# Mutating a minibinder against a bacterial anti-sigma factor antagonist

Target, a bacterial anti-sigma factor antagonist: MQIQDRKVDDILVVQPLEKRIDASVATEFKGKMVDWINTGSTRIVLDLSNVDFIDSSGLGAIVSSLKTIGNNGDLVISGIKETVMSLFRLTRMNRVFQIFSSEQEAIQALSKR

Starting binder: QPPLTSSDLIFLRVQGILRERMEEVLAMPETAATREDYAILLNLYNYVEPDHRERKAEEARQQ

Every structure and binding outcome here is a computational prediction, and none comes from a measurement.

## Candidate 1: R21->L/I40->L/N43->M

How do these mutations affect the starting binder, the first parent sequence?

Prediction: The candidate is far less likely to bind, by the model. In the parent, binder R21 hydrogen-bonds to the backbone of target L90, binder I40 contacts target S56 and L90, and binder N43 only grazes that serine. The mutant cannot be placed reliably. Leucine cannot make arginine's side-chain hydrogen bond, a plausible cost, although no single mutation can be blamed.

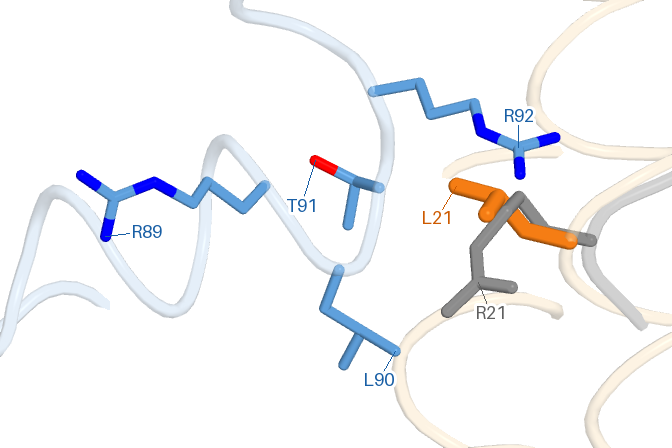
R21->L overlaid on the parent's pose near target R89, L90, T91 and R92, with the old side chain gray, the new one orange and target residues blue. Dashes in these pictures mark polar contacts in a single prediction; the discussion ignores those that don't recur across predictions.

## Candidate 2: Q1->N/S7->A/P29->G

What follows from mutating two loop residues and a serine in helix 1?

Prediction: This combination comes out behind. Binder S7 lies against target G70 and hydrogen-bonds to N71, whereas alanine here merely brushes target K67. Binder D51 also loses its salt bridge to that lysine. Neither loop position steadily touches the target before or after, and each mutation's share is unclear.

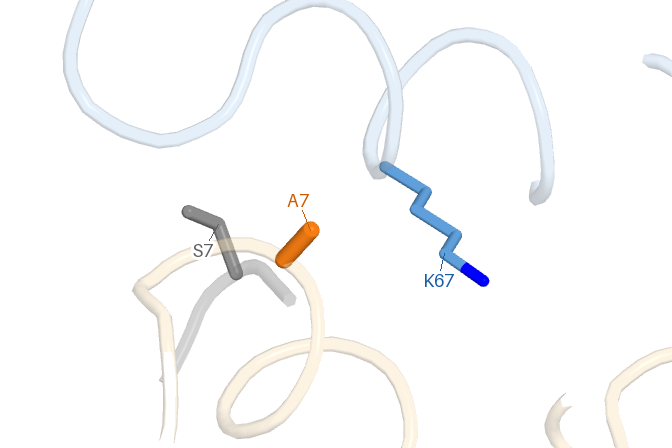
S7->A near target K67, with the parent overlaid on the new pose.

## Candidate 3: S7->A

What does the serine mutation do alone?

Prediction: The modelled interface is about as good as before, and the parent sequence stays. Alanine gives up the hydrogen bond but rests against target G70 and N71, so the hydroxyl seems dispensable here. Candidate 2's setback therefore probably involves its loop mutations, alone or together with this one.

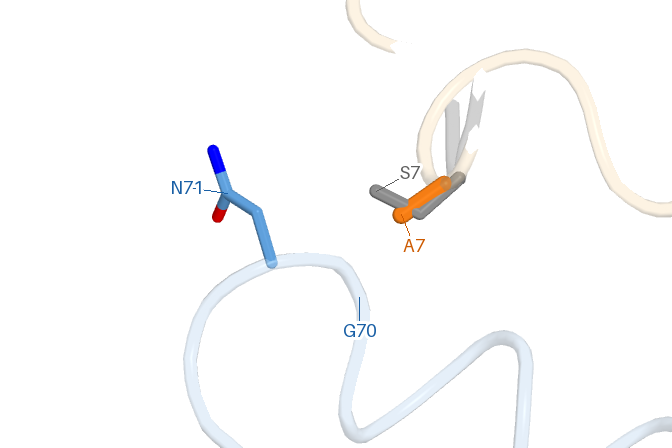
S7->A beside target G70 and N71.

## Candidate 4: L18->H

How does histidine fare in place of this helix 1 leucine?

Prediction: The mutation is predicted to destabilize the complex severely. Binder L18 sits against target T91, and with histidine no convincing bound arrangement emerges. A rigid, polar ring probably fits poorly in a space suited to a nonpolar aliphatic chain.

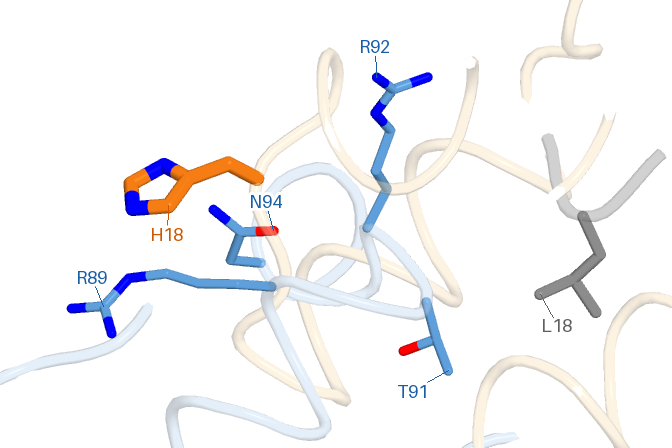
L18->H overlaid on the parent's pose, near target R89, T91, R92 and N94.

## Candidate 5: R13->I

What if a helix 1 arginine becomes isoleucine?

Prediction: A weaker binder is expected. Binder R13 hydrogen-bonds to the backbone of target R95, while the shorter, nonpolar isoleucine finds no lasting partner. Binder S6 picks up contact with target N71, including a hydrogen bond, but binder D51 loses its salt bridge to target K67. The gain apparently fails to cover the losses.

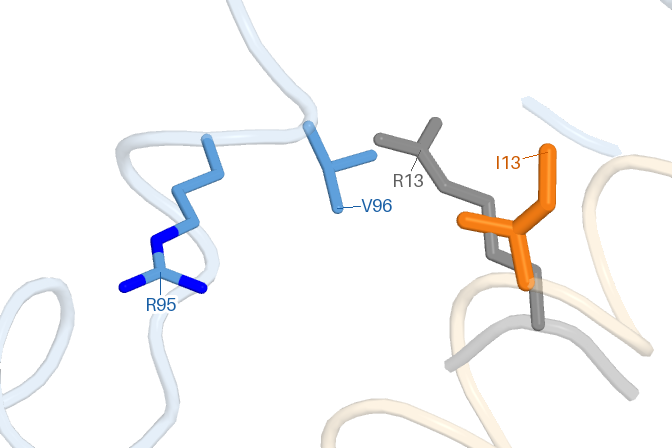
R13->I with target R95 and V96.

## Candidate 6: L18->I

What happens when leucine gives way to its isomer?

Prediction: The candidate comes out far behind. The side chain's contact moves from target T91 to M93. Further along the helix, binder I10 trades target K67 for G70, and binder S6 meets target N71. Isoleucine is similarly hydrophobic but branches closer to the backbone. Together with the histidine result, this suggests that position 18 depends on leucine's shape.

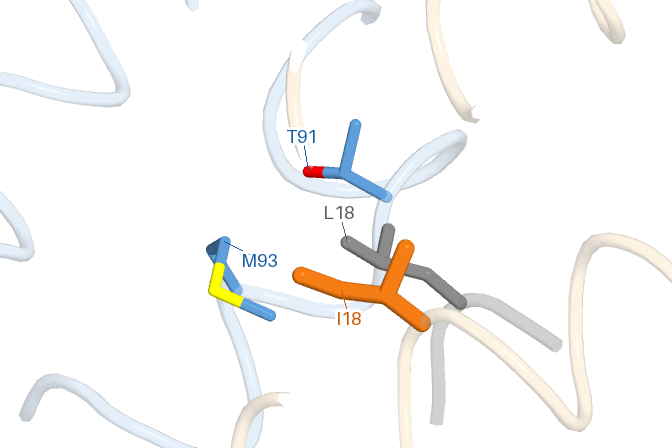
L18->I with target T91 and M93.

## Candidate 7: D51->A

What is the effect of removing a negative charge from helix 2?

Prediction: The modelled interface deteriorates. Binder D51 forms a salt bridge with target K67, and alanine makes no persistent contact in its place. With other contacts unchanged, the missing charge pair is the likeliest cause.

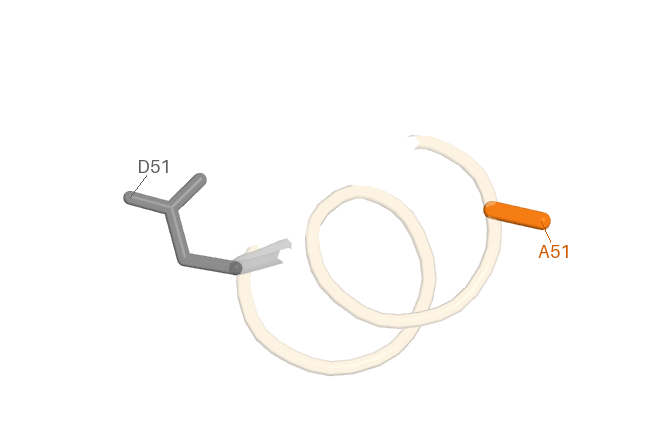
D51->A with the parent overlaid on the new pose, and no target residue near enough to draw.

## Candidate 8: S7->I

How does position 7 respond to a larger, branched side chain?

Prediction: By the model, binding becomes much less likely. Isoleucine loses serine's hydrogen bond to target N71 and only skims K67 and G70. Binder L18 gains target M93, but binder I10 leaves target K67 and binder I40 loses its backbone hydrogen bond to target S56. Since alanine is tolerated, added bulk that nudges the binder out of place is the probable problem.

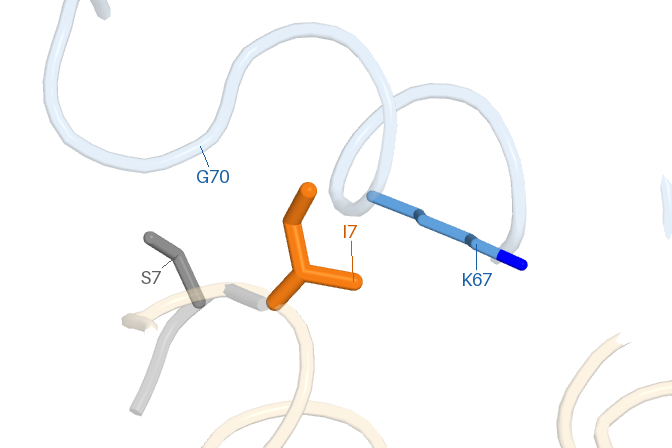
S7->I near target K67 and G70, with the parent overlaid on the new pose.

## Candidate 9: L44->M

What does a longer, flexible hydrophobic residue do in helix 2?

Prediction: Methionine is predicted to destabilize the complex. It keeps leucine's contacts with target L59 and T91 and also reaches V63 and M93, but the backbone hydrogen bond from binder I40 to target S56 disappears. Touching more residues need not mean fitting better, and the extra length may disturb how the helix sits.

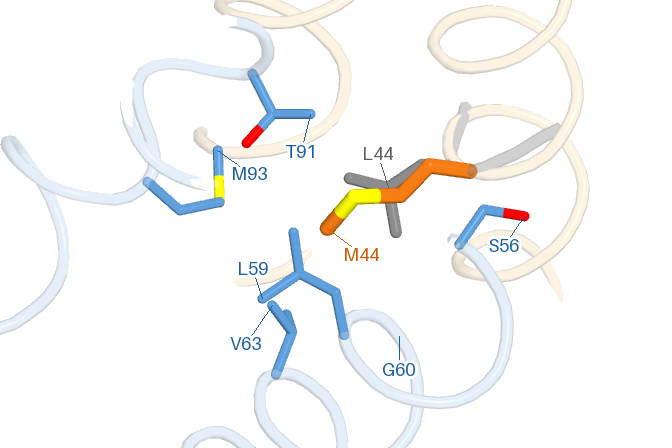
L44->M among target S56, L59, G60, V63, T91 and M93.

## Candidate 10: S6->A/I40->T/V48->D

What comes of an alanine in helix 1 and two polar replacements in helix 2?

Prediction: The modelled interface improves, and this candidate becomes the parent sequence. Binder A6 nestles against target G70 and N71, where serine had no steady contact. Binder T40 keeps isoleucine's contact with target L90 but loses the backbone hydrogen bond to S56. At binder position 48, valine's contact with target V63 gives way to salt bridges with target K30 and K67.

Elsewhere, binder S7 hydrogen-bonds to the backbone of target K67, and binder I10 and L18 gain target G70 and M93, respectively. Binder F11 leaves target V63 and S64, and binder D51 loses its salt bridge. An acid between two lysines is an appealing explanation, but no mutation is tested alone.

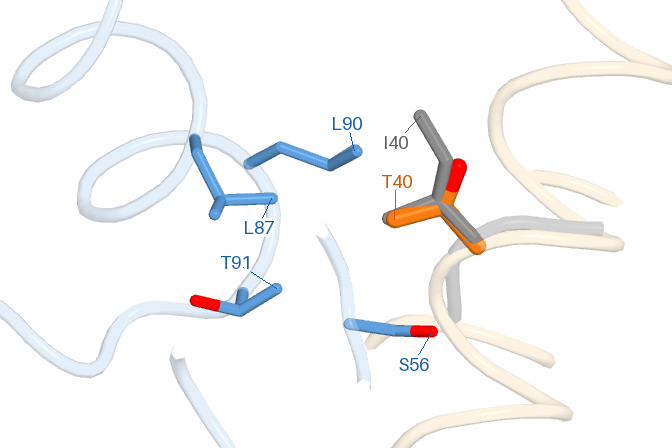
I40->T with target S56, L87, L90 and T91.

## Candidate 11: S7->A/A39->R/N46->D

How does the new parent take alanine at position 7 alongside two added charges?

Prediction: A much weaker binder is expected. The binder shifts on the target, and position 7 loses its contact with target K67, including the hydrogen bond. Binder positions 39 and 46 have no stable target contact in either form. The serine may matter more in this parent, or the new charges may disturb helix 2.

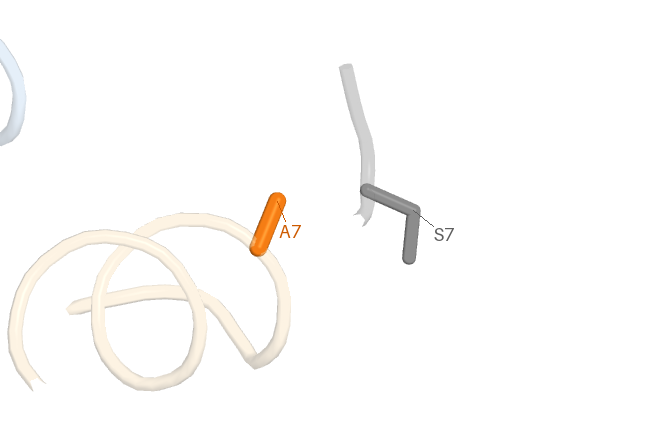
S7->A with the parent overlaid on the new pose, and no target residue within drawing range.

## Candidate 12: L26->A

What happens when a leucine late in helix 1 is shortened?

Prediction: The candidate comes out about level and is not kept. Neither residue engages the target consistently. Binder D48 settles against target K67 and binder D51 gains a salt bridge to target K30, without a clear overall benefit.

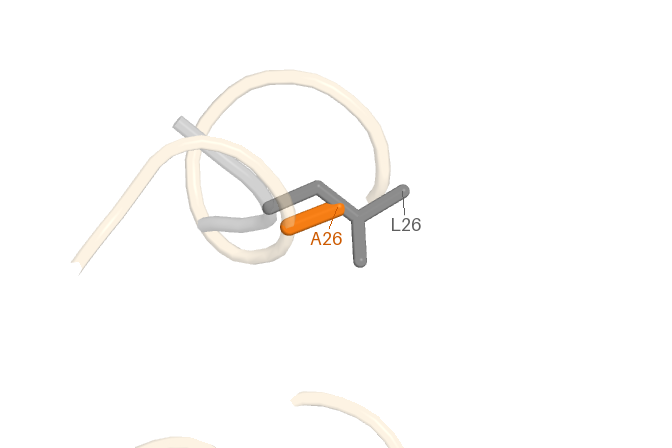
L26->A, with no target residue close enough to show.

## Candidate 13: R13->T/L44->V/D48->P

What results from mutating these interface positions across both helices?

Prediction: The modelled interface deteriorates sharply. The binder adopts a different pose, in which T13 lacks arginine's hydrogen bond to target R95. Binder P48 only brushes target S57, without aspartate's salt bridges. Binder position 44 leaves target L59 and T91 for F53, D55, S56 and L87, with a backbone hydrogen bond to S56. Proline may distort helix 2, though any of these mutations could contribute.

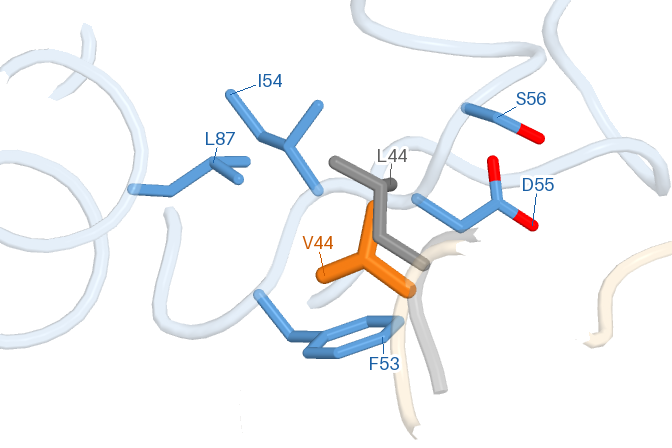
L44->V near target F53, I54, D55, S56 and L87, with the parent overlaid on the new pose.

## Candidate 14: A6->S/D37->F/Y47->S

What if serine returns at position 6 while helix 2 gains one aromatic ring and loses another?

Prediction: The model makes this candidate far less likely to bind. In the parent, binder A6 touches target G70 and N71, binder D37 meets target L90, and binder Y47 covers target S57, G60 and A61. The mutant has no dependable pose. Removing a broad ring from those small residues may be costly, but that effect is not isolated.

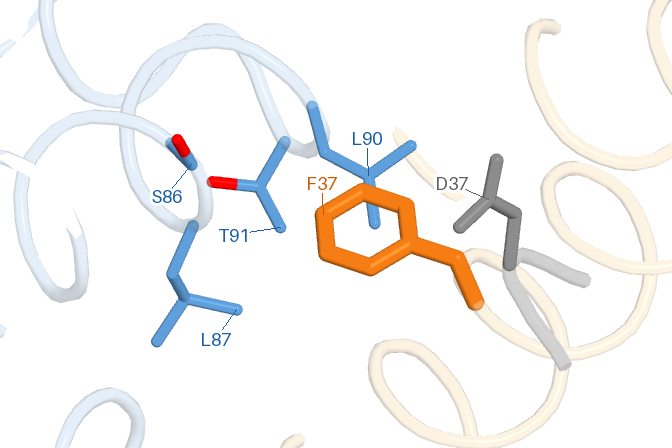
D37->F overlaid on the parent's pose, near target S86, L87, L90 and T91.

## Candidate 15: M22->L

How does exchanging methionine for leucine in helix 1 turn out?

Prediction: Expected binding is essentially unchanged, so the parent sequence stays. Neither side chain holds a contact with the target, and both are hydrophobic and suit a helix, which probably explains the tolerance.

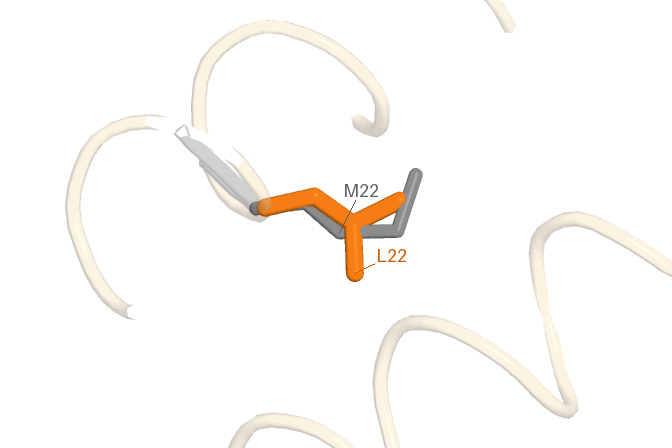
M22->L, with no target residue near enough to appear.

## Candidate 16: A6->L

What does a bigger hydrophobic side chain do at position 6?

Prediction: Leucine comes out behind. Alanine touches both target G70 and N71, while leucine retains only N71. A methyl group may simply sit more closely against this target loop.

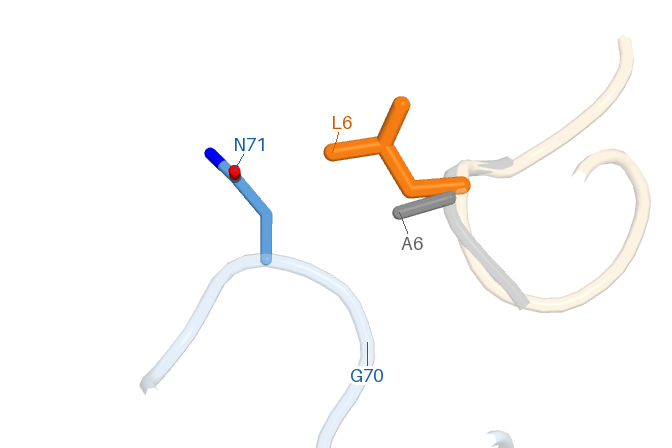
A6->L beside target G70 and N71.

## Candidate 17: E24->T/T40->S/Y47->S

How do smaller, hydroxyl-bearing residues perform at these positions?

Prediction: Together they are predicted to destabilize the complex greatly. In the parent, binder E24 forms a salt bridge with target R92, binder T40 touches target L90, and binder Y47 lies over target G60 and its neighbours. No trustworthy pose is found for the mutant. Sharing Y47->S with candidate 14 casts suspicion on that mutation, but the removed charge could also matter.

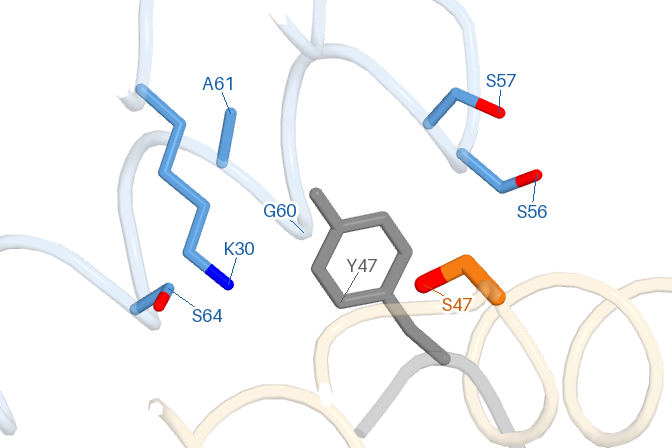
Y47->S overlaid on the parent's pose, near target K30, S56, S57, G60, A61 and S64.

## Candidate 18: P50->A

What happens when a proline within helix 2 becomes alanine?

Prediction: The candidate is expected to be a stronger binder, and the mutation is kept. Neither residue makes steady contact with the target, so the effect appears indirect. Binder T40 and D48 gain backbone hydrogen bonds to target S56 and K67, respectively, and binder D51 forms a salt bridge with target K30. Meanwhile, target K67 loses its hydrogen bond with binder S7 and its contact with binder F11. Alanine supplies the backbone NH that proline lacks, which may let a more regular helix present its neighbours better.

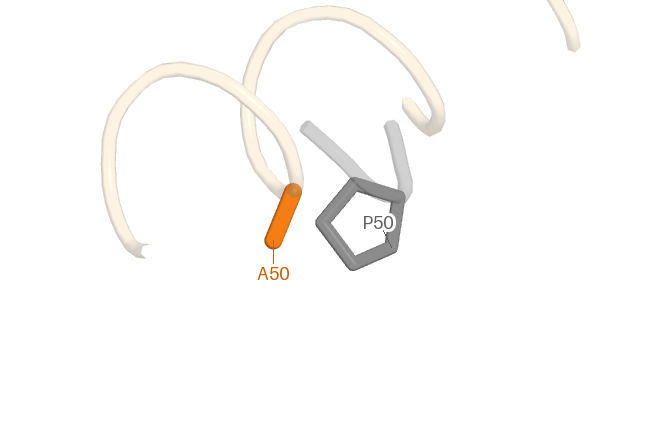
P50->A, with no target residue close enough to draw.

## The resulting design: S6->A/I40->T/V48->D/P50->A

Candidate 18, which carries forward candidate 10's mutations, is the best overall. It comes out far ahead of the starting binder in the prediction, with a confidently modelled interface.

Final sequence: QPPLTASDLIFLRVQGILRERMEEVLAMPETAATREDYATLLNLYNYDEADHRERKAEEARQQ

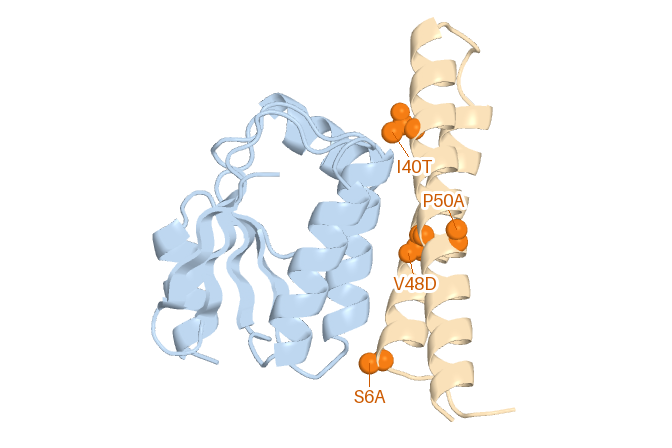
The whole final complex, with the target pale blue, the binder pale orange and side chains that differ from the start as orange spheres.

## What this target wants from a binder

The predictions favor a hydrophobic centre. Binder V14, I17, L18, L41 and L44 cover a target surface that includes L59, V63, L90, T91 and M93, while binder I10 meets target L66 and K67. Leucine is the preferred residue among those tried at positions 18 and 44, where even similar replacements fare worse. Binder Y47 probably benefits from its broad ring, although it is only mutated in combinations.

Around that centre, the predictions favor complementary polar groups. Binder R13 and R21 hydrogen-bond to the target backbone at R95 and L90, and binder E24 pairs with target R92. Acids at binder positions 48 and 51 serve target K67 and K30. Of these positions, only 13 and 51 are tested individually.

Small side chains are favored at binder positions 6 and 7, beside the target's G70 and N71 loop, and alanine is favored over proline at binder position 50. The predictions argue against adding bulk near that loop, reshaping the central leucines, removing the polar anchors or placing proline within helix 2.